Q: The target is a VanZ-like domain-containing protein from an Acidobacteriota bacterium.

Target sequence: MSLRSAVRYWLPPILWAGFIFAASTNAFSSVHTAPWMARILMAIFGHSLPQSQFETVHFSIRKLGHLTEYGILGALFFRAFRGDEKRRWDWRWSVSAVILAAIYAATDEWHQSFVPSREPSAWDALIDTIGAAFAQVLFFRR

Starting minibinder: MSLPTLYIQIMQDLYEIGALFLVLQAVKDDPEKAKKVEKKIKKKEKELKKKVKEFVKQFKEIIDQ

Structure prediction before any mutation:
Amino acid sequence: MSLRSAVRYWLPPILWAGFIFAASTNAFSSVHTAPWMARILMAIFGHSLPQSQFETVHFSIRKLGHLTEYGILGALFFRAFRGDEKRRWDWRWSVSAVILAAIYAATDEWHQSFVPSREPSAWDALIDTIGAAFAQVLFFRR
Amino acid sequence: MSLPTLYIQIMQDLYEIGALFLVLQAVKDDPEKAKKVEKKIKKKEKELKKKVKEFVKQFKEIIDQ
């Protein structure tokens, strides 16, 4: 594999994995996000949100973010495993992509166990893996 | 606009729409206020749809290269 091919296919998923890691470690915590959002809504509508309902919205959006982030990662891994191949789809590329995304999700959960404000969850790793698996539909049907 | 920036904007729009739905529940007994909130939700949903379409377009360009 040439350097040009390695950069073309493997740099995008590595950068996106870096984005996922950065998002998991700091400024996007629920504590920091919720207060600024509540202030914007108070300023716009003159009305504060019940904290428990807002936390439910935040939790739901965070899970959607996990699905989307790892769906994108899974698709980028598939593209990287396929490389310059003429075929559009091969089950081995999809399985490899999902496994690699699942390994990354597990390492991200392991890393989170060292963050005082975060709790590791096997459910999050499962959701991430499902996101990566679902993204494989993009290639199977085409 | 870059894919990470567009993704962040999409997530911010989702938070705003979710918050608007909670406001709608709080003012549901006032028809005039409820109508104003529903109009804002509809406007934000249209803006979000455009951003999602652009994100999908740019992402497809990447995965097809």
């Amino acid at each position: 594999m040439s350097l040009r091919s390695a950069v073309r296919y493997w740099l995008p998923p590595i950068l996106w994995a870096g984005f996922i890691f950065a998002a998991s470690t700091n400024a996007f915590s629920s504590v920091h996000t919720a207060p600024w959002m509540a202030r914007i809504l108070m300023a716009i509508f003159g009305h504060s949100l019940p904290q428990s309902q807002f936390e439910t919205v935040h939790f739901s959006i965070r899970k959607l973010g996990h699905l989307t982030e790892y769906g994108i990662l899974g698709a980028l891994f598939f593209r990287a495993f396929r490389g310059d191949e003429k075929r559009r789809w091969d089950w081995r590329w999809s399985v490899s992509a999902v496994i690699l995304a699942a390994i990354y999700a597990a390492t991200d959960e392991w890393h989170q166990s060292f963050v005082p404000s975060r709790e590791p969850s096997a459910w999050d790793a499962l959701i991430d893996t499902i996101g990566a698996a679902f993204a494989q539909v993009l290639f199977f049907r085409r | 606009m870059s894919l990470p920036t567009l993704y962040i904007q999409i997530m911010q729009d989702l938070y705003e729409i979710g918050a608007l739905f909670l406001v709608l529940q709080a003012v549901k007994d006032d028809p005039e206020k409820a109508k104003k909130v529903e109009k804002k939700i509809k406007k934000k949903e249209k803006e979000l749809k455009k951003k999602v379409k652009e994100f999908v377009k740019q992402f497809k360009e990447i995965i097809d290269q």

A: Every structure and outcome here comes from computational prediction, with nothing measured in an assay.

Q: The binder's Tyr7 lies against target Trp16, Phe19 and Thr68, and hydrogen-bonds to Glu69 and the Gly65 backbone. Does methionine in place of Tyr7 improve recognition?

A: No, predicted recognition worsens sharply, and no reliable pose emerges. Methionine has neither the ring nor the hydroxyl that this site probably needs.

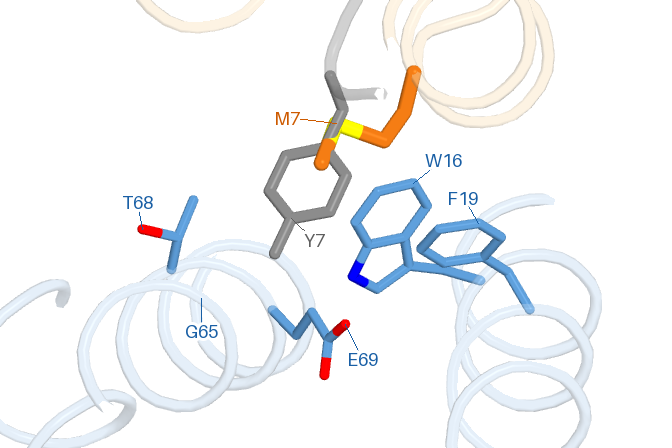
Methionine (new, orange) in place of Tyr7 (old, gray), with target Trp16, Phe19 and Glu69 in blue. In every panel, a dashed line is a polar contact in that particular model; the text follows the consensus of the predictions, so the two can differ.

Q: Binder Gly18 just grazes target Val57. Does asparagine in its place reduce binding?

A: Yes, it reduces predicted binding and leaves the binder's placement uncertain. There may be little room for a side chain.

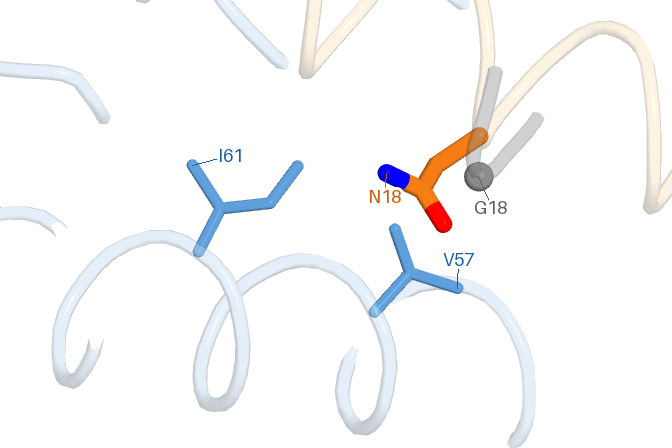
Asparagine in place of Gly18, near target Val57 and Ile61.

Q: Binder Leu22 nestles among target Leu49, Gln53, Phe54 and Val57. Does the mutant with phenylalanine in its place bind less well?

A: Yes, it is predicted to bind far less well, with no dependable pose. The ring may fit poorly where branched leucine sits.

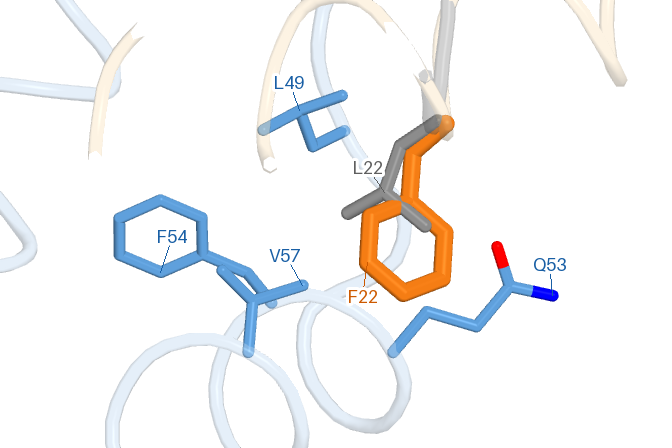
Phenylalanine in place of Leu22, overlaid on the earlier pose beside target Leu49, Gln53, Phe54 and Val57.

Q: Binder Tyr15 touches target Thr33 and Ile61 and hydrogen-bonds to His58, while binder Gln65 bonds through its backbone to target Arg8. Is tryptophan in place of Tyr15, with tyrosine in place of Gln65, bad news?

A: Yes, it's bad news for predicted binding. No convincing complex forms, and neither change can be blamed separately.

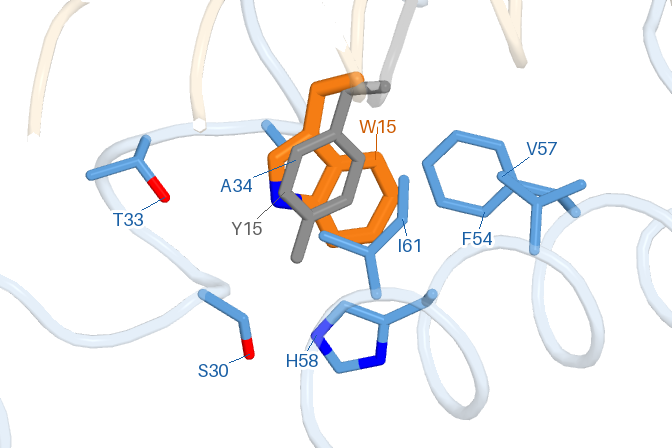
Tryptophan in place of Tyr15, near target Thr33, His58 and Ile61.

Q: Binder Ala26 only brushes target His47. Does glutamine in place of Ala26, with glutamate in place of Tyr15, improve recognition?

A: Yes, predicted recognition improves, and this mutant becomes the template for further changes. Glu15 keeps contact with target Ile61 and hydrogen-bonds to His58 and Ser30, while Gln26 meets target Pro50. A carboxylate plausibly suits those polar partners, though either change could explain the gain.

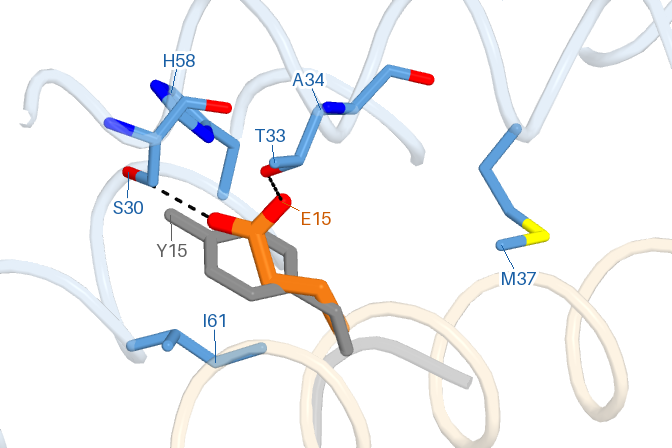
Glutamate in place of Tyr15, near target Ser30, His58 and Ile61.

Q: Does leucine in place of Tyr7, by target Glu69, together with glutamine in place of Glu15, by target His58, reduce binding?

A: Yes, computed binding falls steeply, without a trustworthy pose. Losing tyrosine might be enough, judging from the methionine mutant, but glutamine's share is unknown.

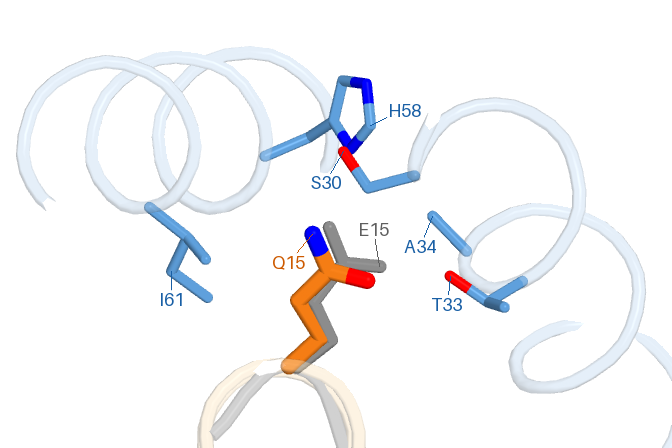
Glutamine in place of Glu15, overlaid on the earlier pose beside target Ser30, His58 and Ile61.

Q: Binder Thr5 has no lasting contact with the target. With alanine in its place, does the mutant bind less well than the template?

A: No, it is predicted to bind about as well, and the template stays. Alanine makes no steady contact either. The bond from binder Glu15 to target Ser30 disappears, suggesting that it matters little.

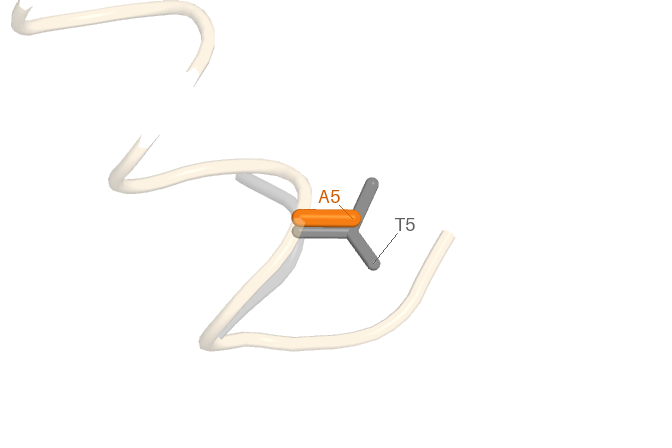
Alanine in place of Thr5, with no target residue close enough to draw.

Q: Is phenylalanine in place of Glu15, the partner of target Ser30, His58 and Ile61, bad news?

A: Yes, modelled binding suffers. The ring rests on target His58 and Ile61 but cannot supply glutamate's hydrogen bonds, a likely cause, although contacts also shift elsewhere.

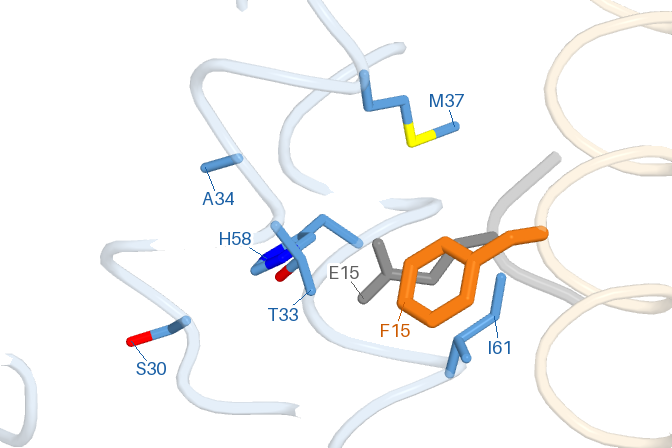
Phenylalanine in place of Glu15, near target Ser30, His58 and Ile61.

Q: The backbone of binder Ile62 hydrogen-bonds to target Arg79. Does tryptophan in place of Ile62 improve recognition?

A: No, recognition is predicted to worsen. Tryptophan reaches target Pro12 and Leu76, but the Arg79 bond goes, and binder Met11 leaves target Ile61. The bulky ring may nudge the binder out of position.

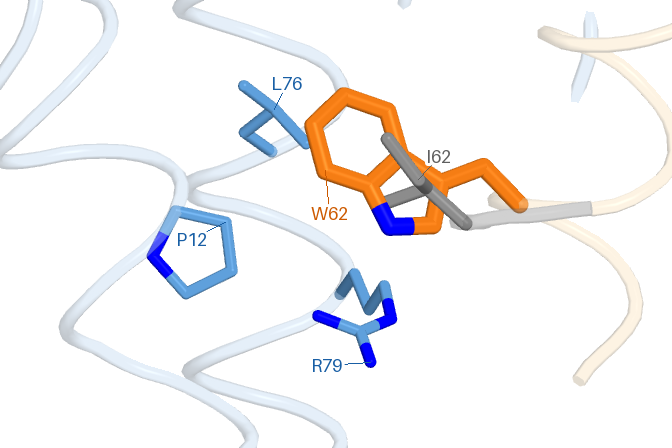
Tryptophan in place of Ile62, near target Pro12, Leu76 and Arg79.

Q: In this template, Leu22 touches target Gln53, Phe54 and Val57. Does phenylalanine in place of Leu22 reduce binding here?

A: Yes, it reduces predicted binding. The ring keeps target Gln53 and Val57 but loses Phe54, again suggesting that shape matters as well as hydrophobicity.

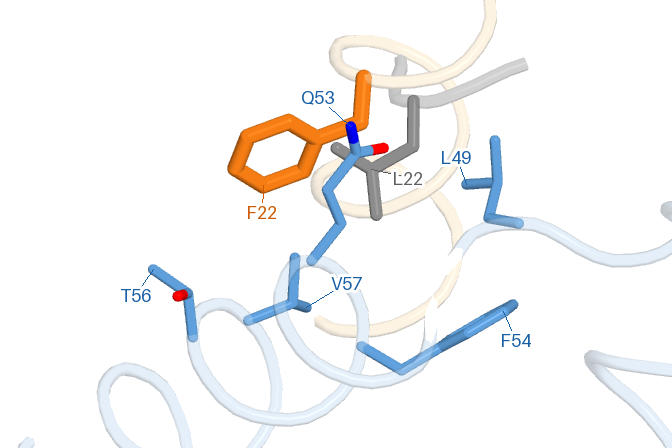
Phenylalanine in place of Leu22, near target Gln53, Phe54 and Val57.

Q: Consider alanine in place of Glu15, which bonds to target Ser30 and His58, plus glutamate in place of Ile62, which bonds to target Arg79. Does this mutant bind less well?

A: Yes, far less well by prediction, and its pose is unresolved. Alanine removes a polar group and glutamate puts charge where a hydrophobic side chain was; either could be costly.

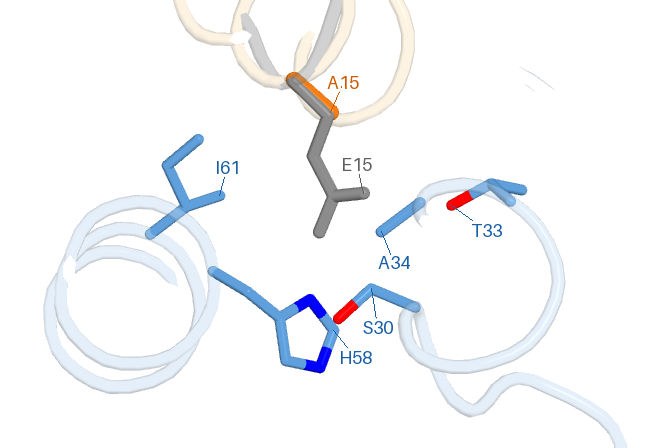
Alanine in place of Glu15, overlaid on the earlier pose beside target Ser30, His58 and Ile61.

Q: Binder Val37 leans on target Phe45. Is glutamine in place of Val37, with arginine in place of Glu15 beside target His58, bad news?

A: Yes, very bad news for predicted binding, with no reliable placement. Both the charge reversal and a polar group next to an aromatic ring may contribute.

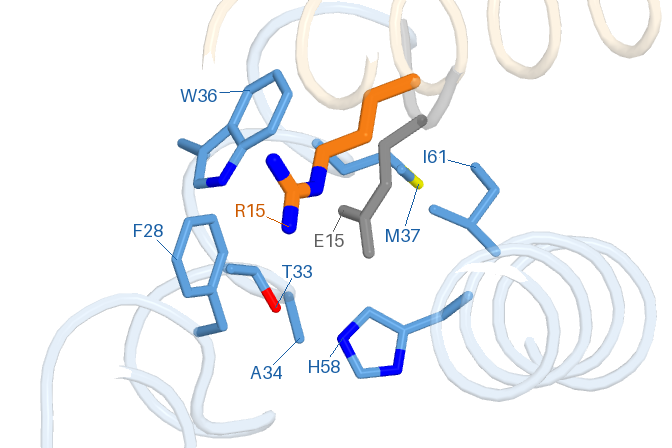
Arginine in place of Glu15, near target Met37, His58 and Ile61.

Q: Binder Phe55 rests against target Ile72. Does asparagine in its place improve recognition?

A: No, computed recognition is much worse, and no credible pose remains. A small polar amide probably cannot cover that hydrophobic surface as the ring does.

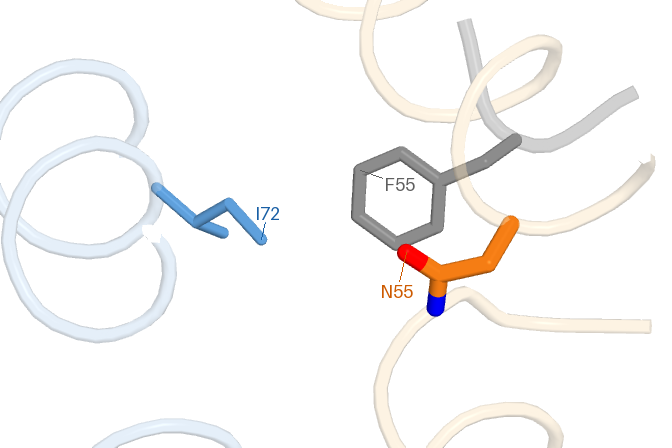
Asparagine in place of Phe55, near target Ile72.

Q: Does arginine in place of Glu15, the partner of target Ser30 and His58, reduce binding on its own?

A: Yes, predicted binding drops, though less than when binder Val37 also changes. Arginine lies along target Met37 and Ile61 without glutamate's hydrogen bonds, which points again to the His58 bond.

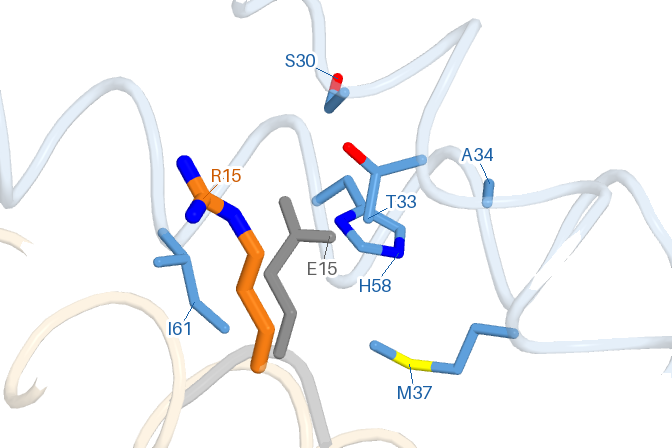
Arginine in place of Glu15, near target Ser30, Met37, His58 and Ile61.

Q: Binder Ile63 contacts target Ala75 and Phe139. With leucine in its place, does the mutant bind less well?

A: No, it is predicted to bind better and becomes the template. Leucine keeps those contacts, adds target Arg79 and Phe140, and bonds through its backbone to Arg82. Branching farther from the backbone may let it settle more snugly.

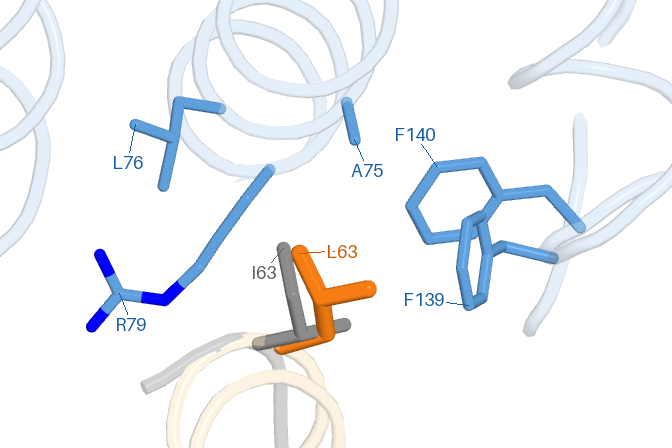
Leucine in place of Ile63, near target Ala75, Arg79, Phe139 and Phe140.

Q: Binder Ala19 touches target Phe54. Is leucine in place of Ala19 bad news?

A: No, it's neither good nor bad for predicted binding, so the template keeps alanine. Leucine adds target Met37 and Val57, but binder Leu22 loses target Phe54 and binder Gln26 loses target Pro50. Gains and losses may cancel.

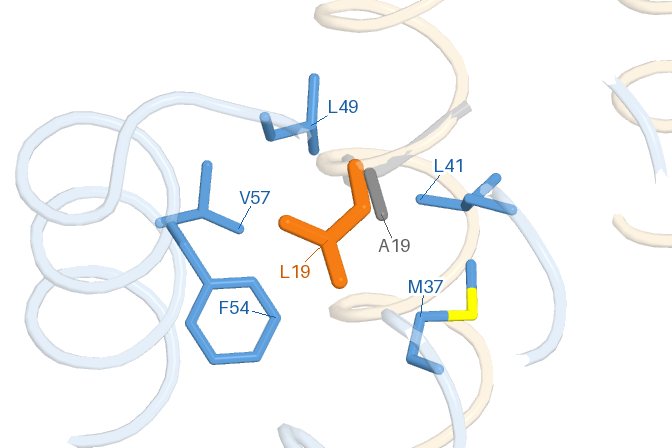
Leucine in place of Ala19, near target Met37, Phe54 and Val57.

Q: Binder Lys40 scarcely reaches target Phe45. Does methionine in its place improve recognition?

A: Yes, modelled recognition improves, and the change joins the template. Methionine settles against target Leu41, where an uncharged chain probably fits better. Binder Glu15 and Glu16 also meet target Pro35, and Glu16 gains a hydrogen bond to the backbone of target Met37.

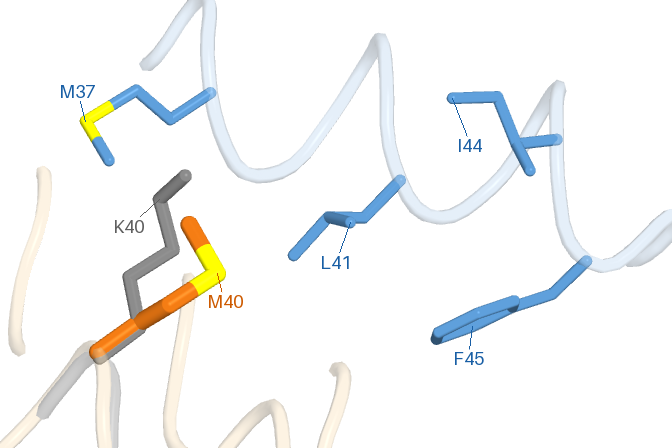
Methionine in place of Lys40, near target Met37, Leu41 and Phe45.

Q: Binder Glu15 now touches target Pro35 and Ile61 and still bonds to His58. Does tryptophan in place of Glu15 reduce binding?

A: Yes, it greatly reduces predicted binding. Tryptophan contacts target Phe54, His58 and Ile61, but the His58 bond is gone. Binder Glu16 also loses its bonds to the target backbone at Met37 and Ala38, so the large ring may disturb its neighbour.

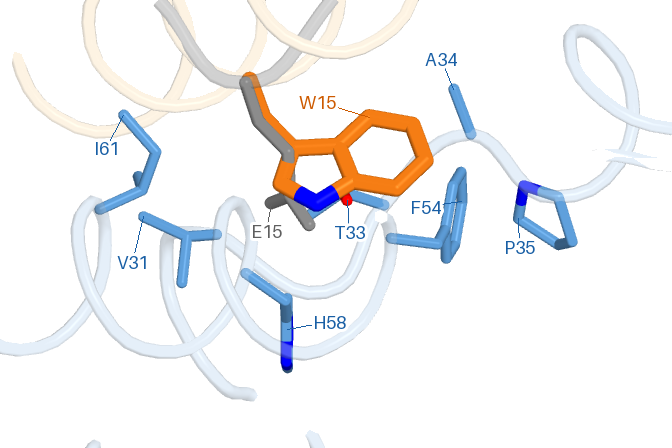
Tryptophan in place of Glu15, near target Pro35, Phe54, His58 and Ile61.

Q: Which design is best overall?

A: The one with glutamate in place of Tyr15, glutamine in place of Ala26, methionine in place of Lys40 and leucine in place of Ile63. It is predicted to bind far better than the start, with a confidently modelled interface.

Its sequence: MSLPTLYIQIMQDLEEIGALFLVLQQVKDDPEKAKKVEKMIKKKEKELKKKVKEFVKQFKEILDQ

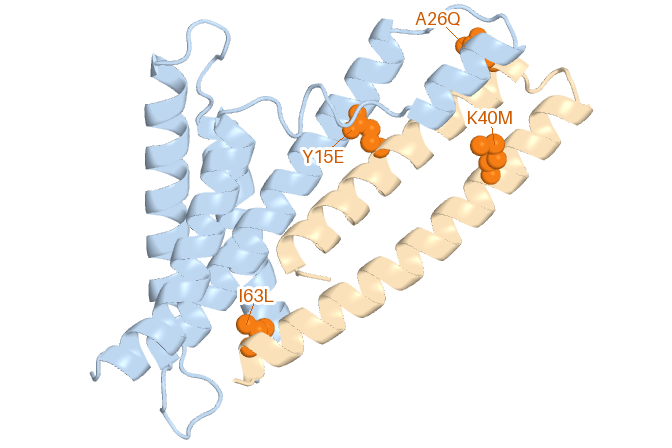
The whole final complex, with the target pale blue, the binder pale orange and the changed side chains as orange spheres.

Q: What does this target want from a binder?

A: The predictions favor hydrophobic contact along both binder helices, with well-placed hydrogen bonds. On the first helix, they favor Tyr7, whose ring and hydroxyl suit target Trp16, Phe19 and Glu69, and Leu22 against target Phe54 and Val57. Glu15 bonds to target His58, though its advantage over tyrosine is seen only alongside binder Gln26. Binder Glu16 bonds to the target backbone from Trp36 to Ala38, but no change tests it.

On the second helix, they favor hydrophobic side chains: aromatic Phe55 on target Ile72, Met40 on target Leu41, Leu63 by target Ala75 and Phe139, and probably Val37 on target Phe45.

They disfavor methionine at binder position 7; phenylalanine, tryptophan or arginine at 15; asparagine at 18 or 55; and large rings at 22 or 62. Extra bulk appears to earn nothing when it costs the contacts already there.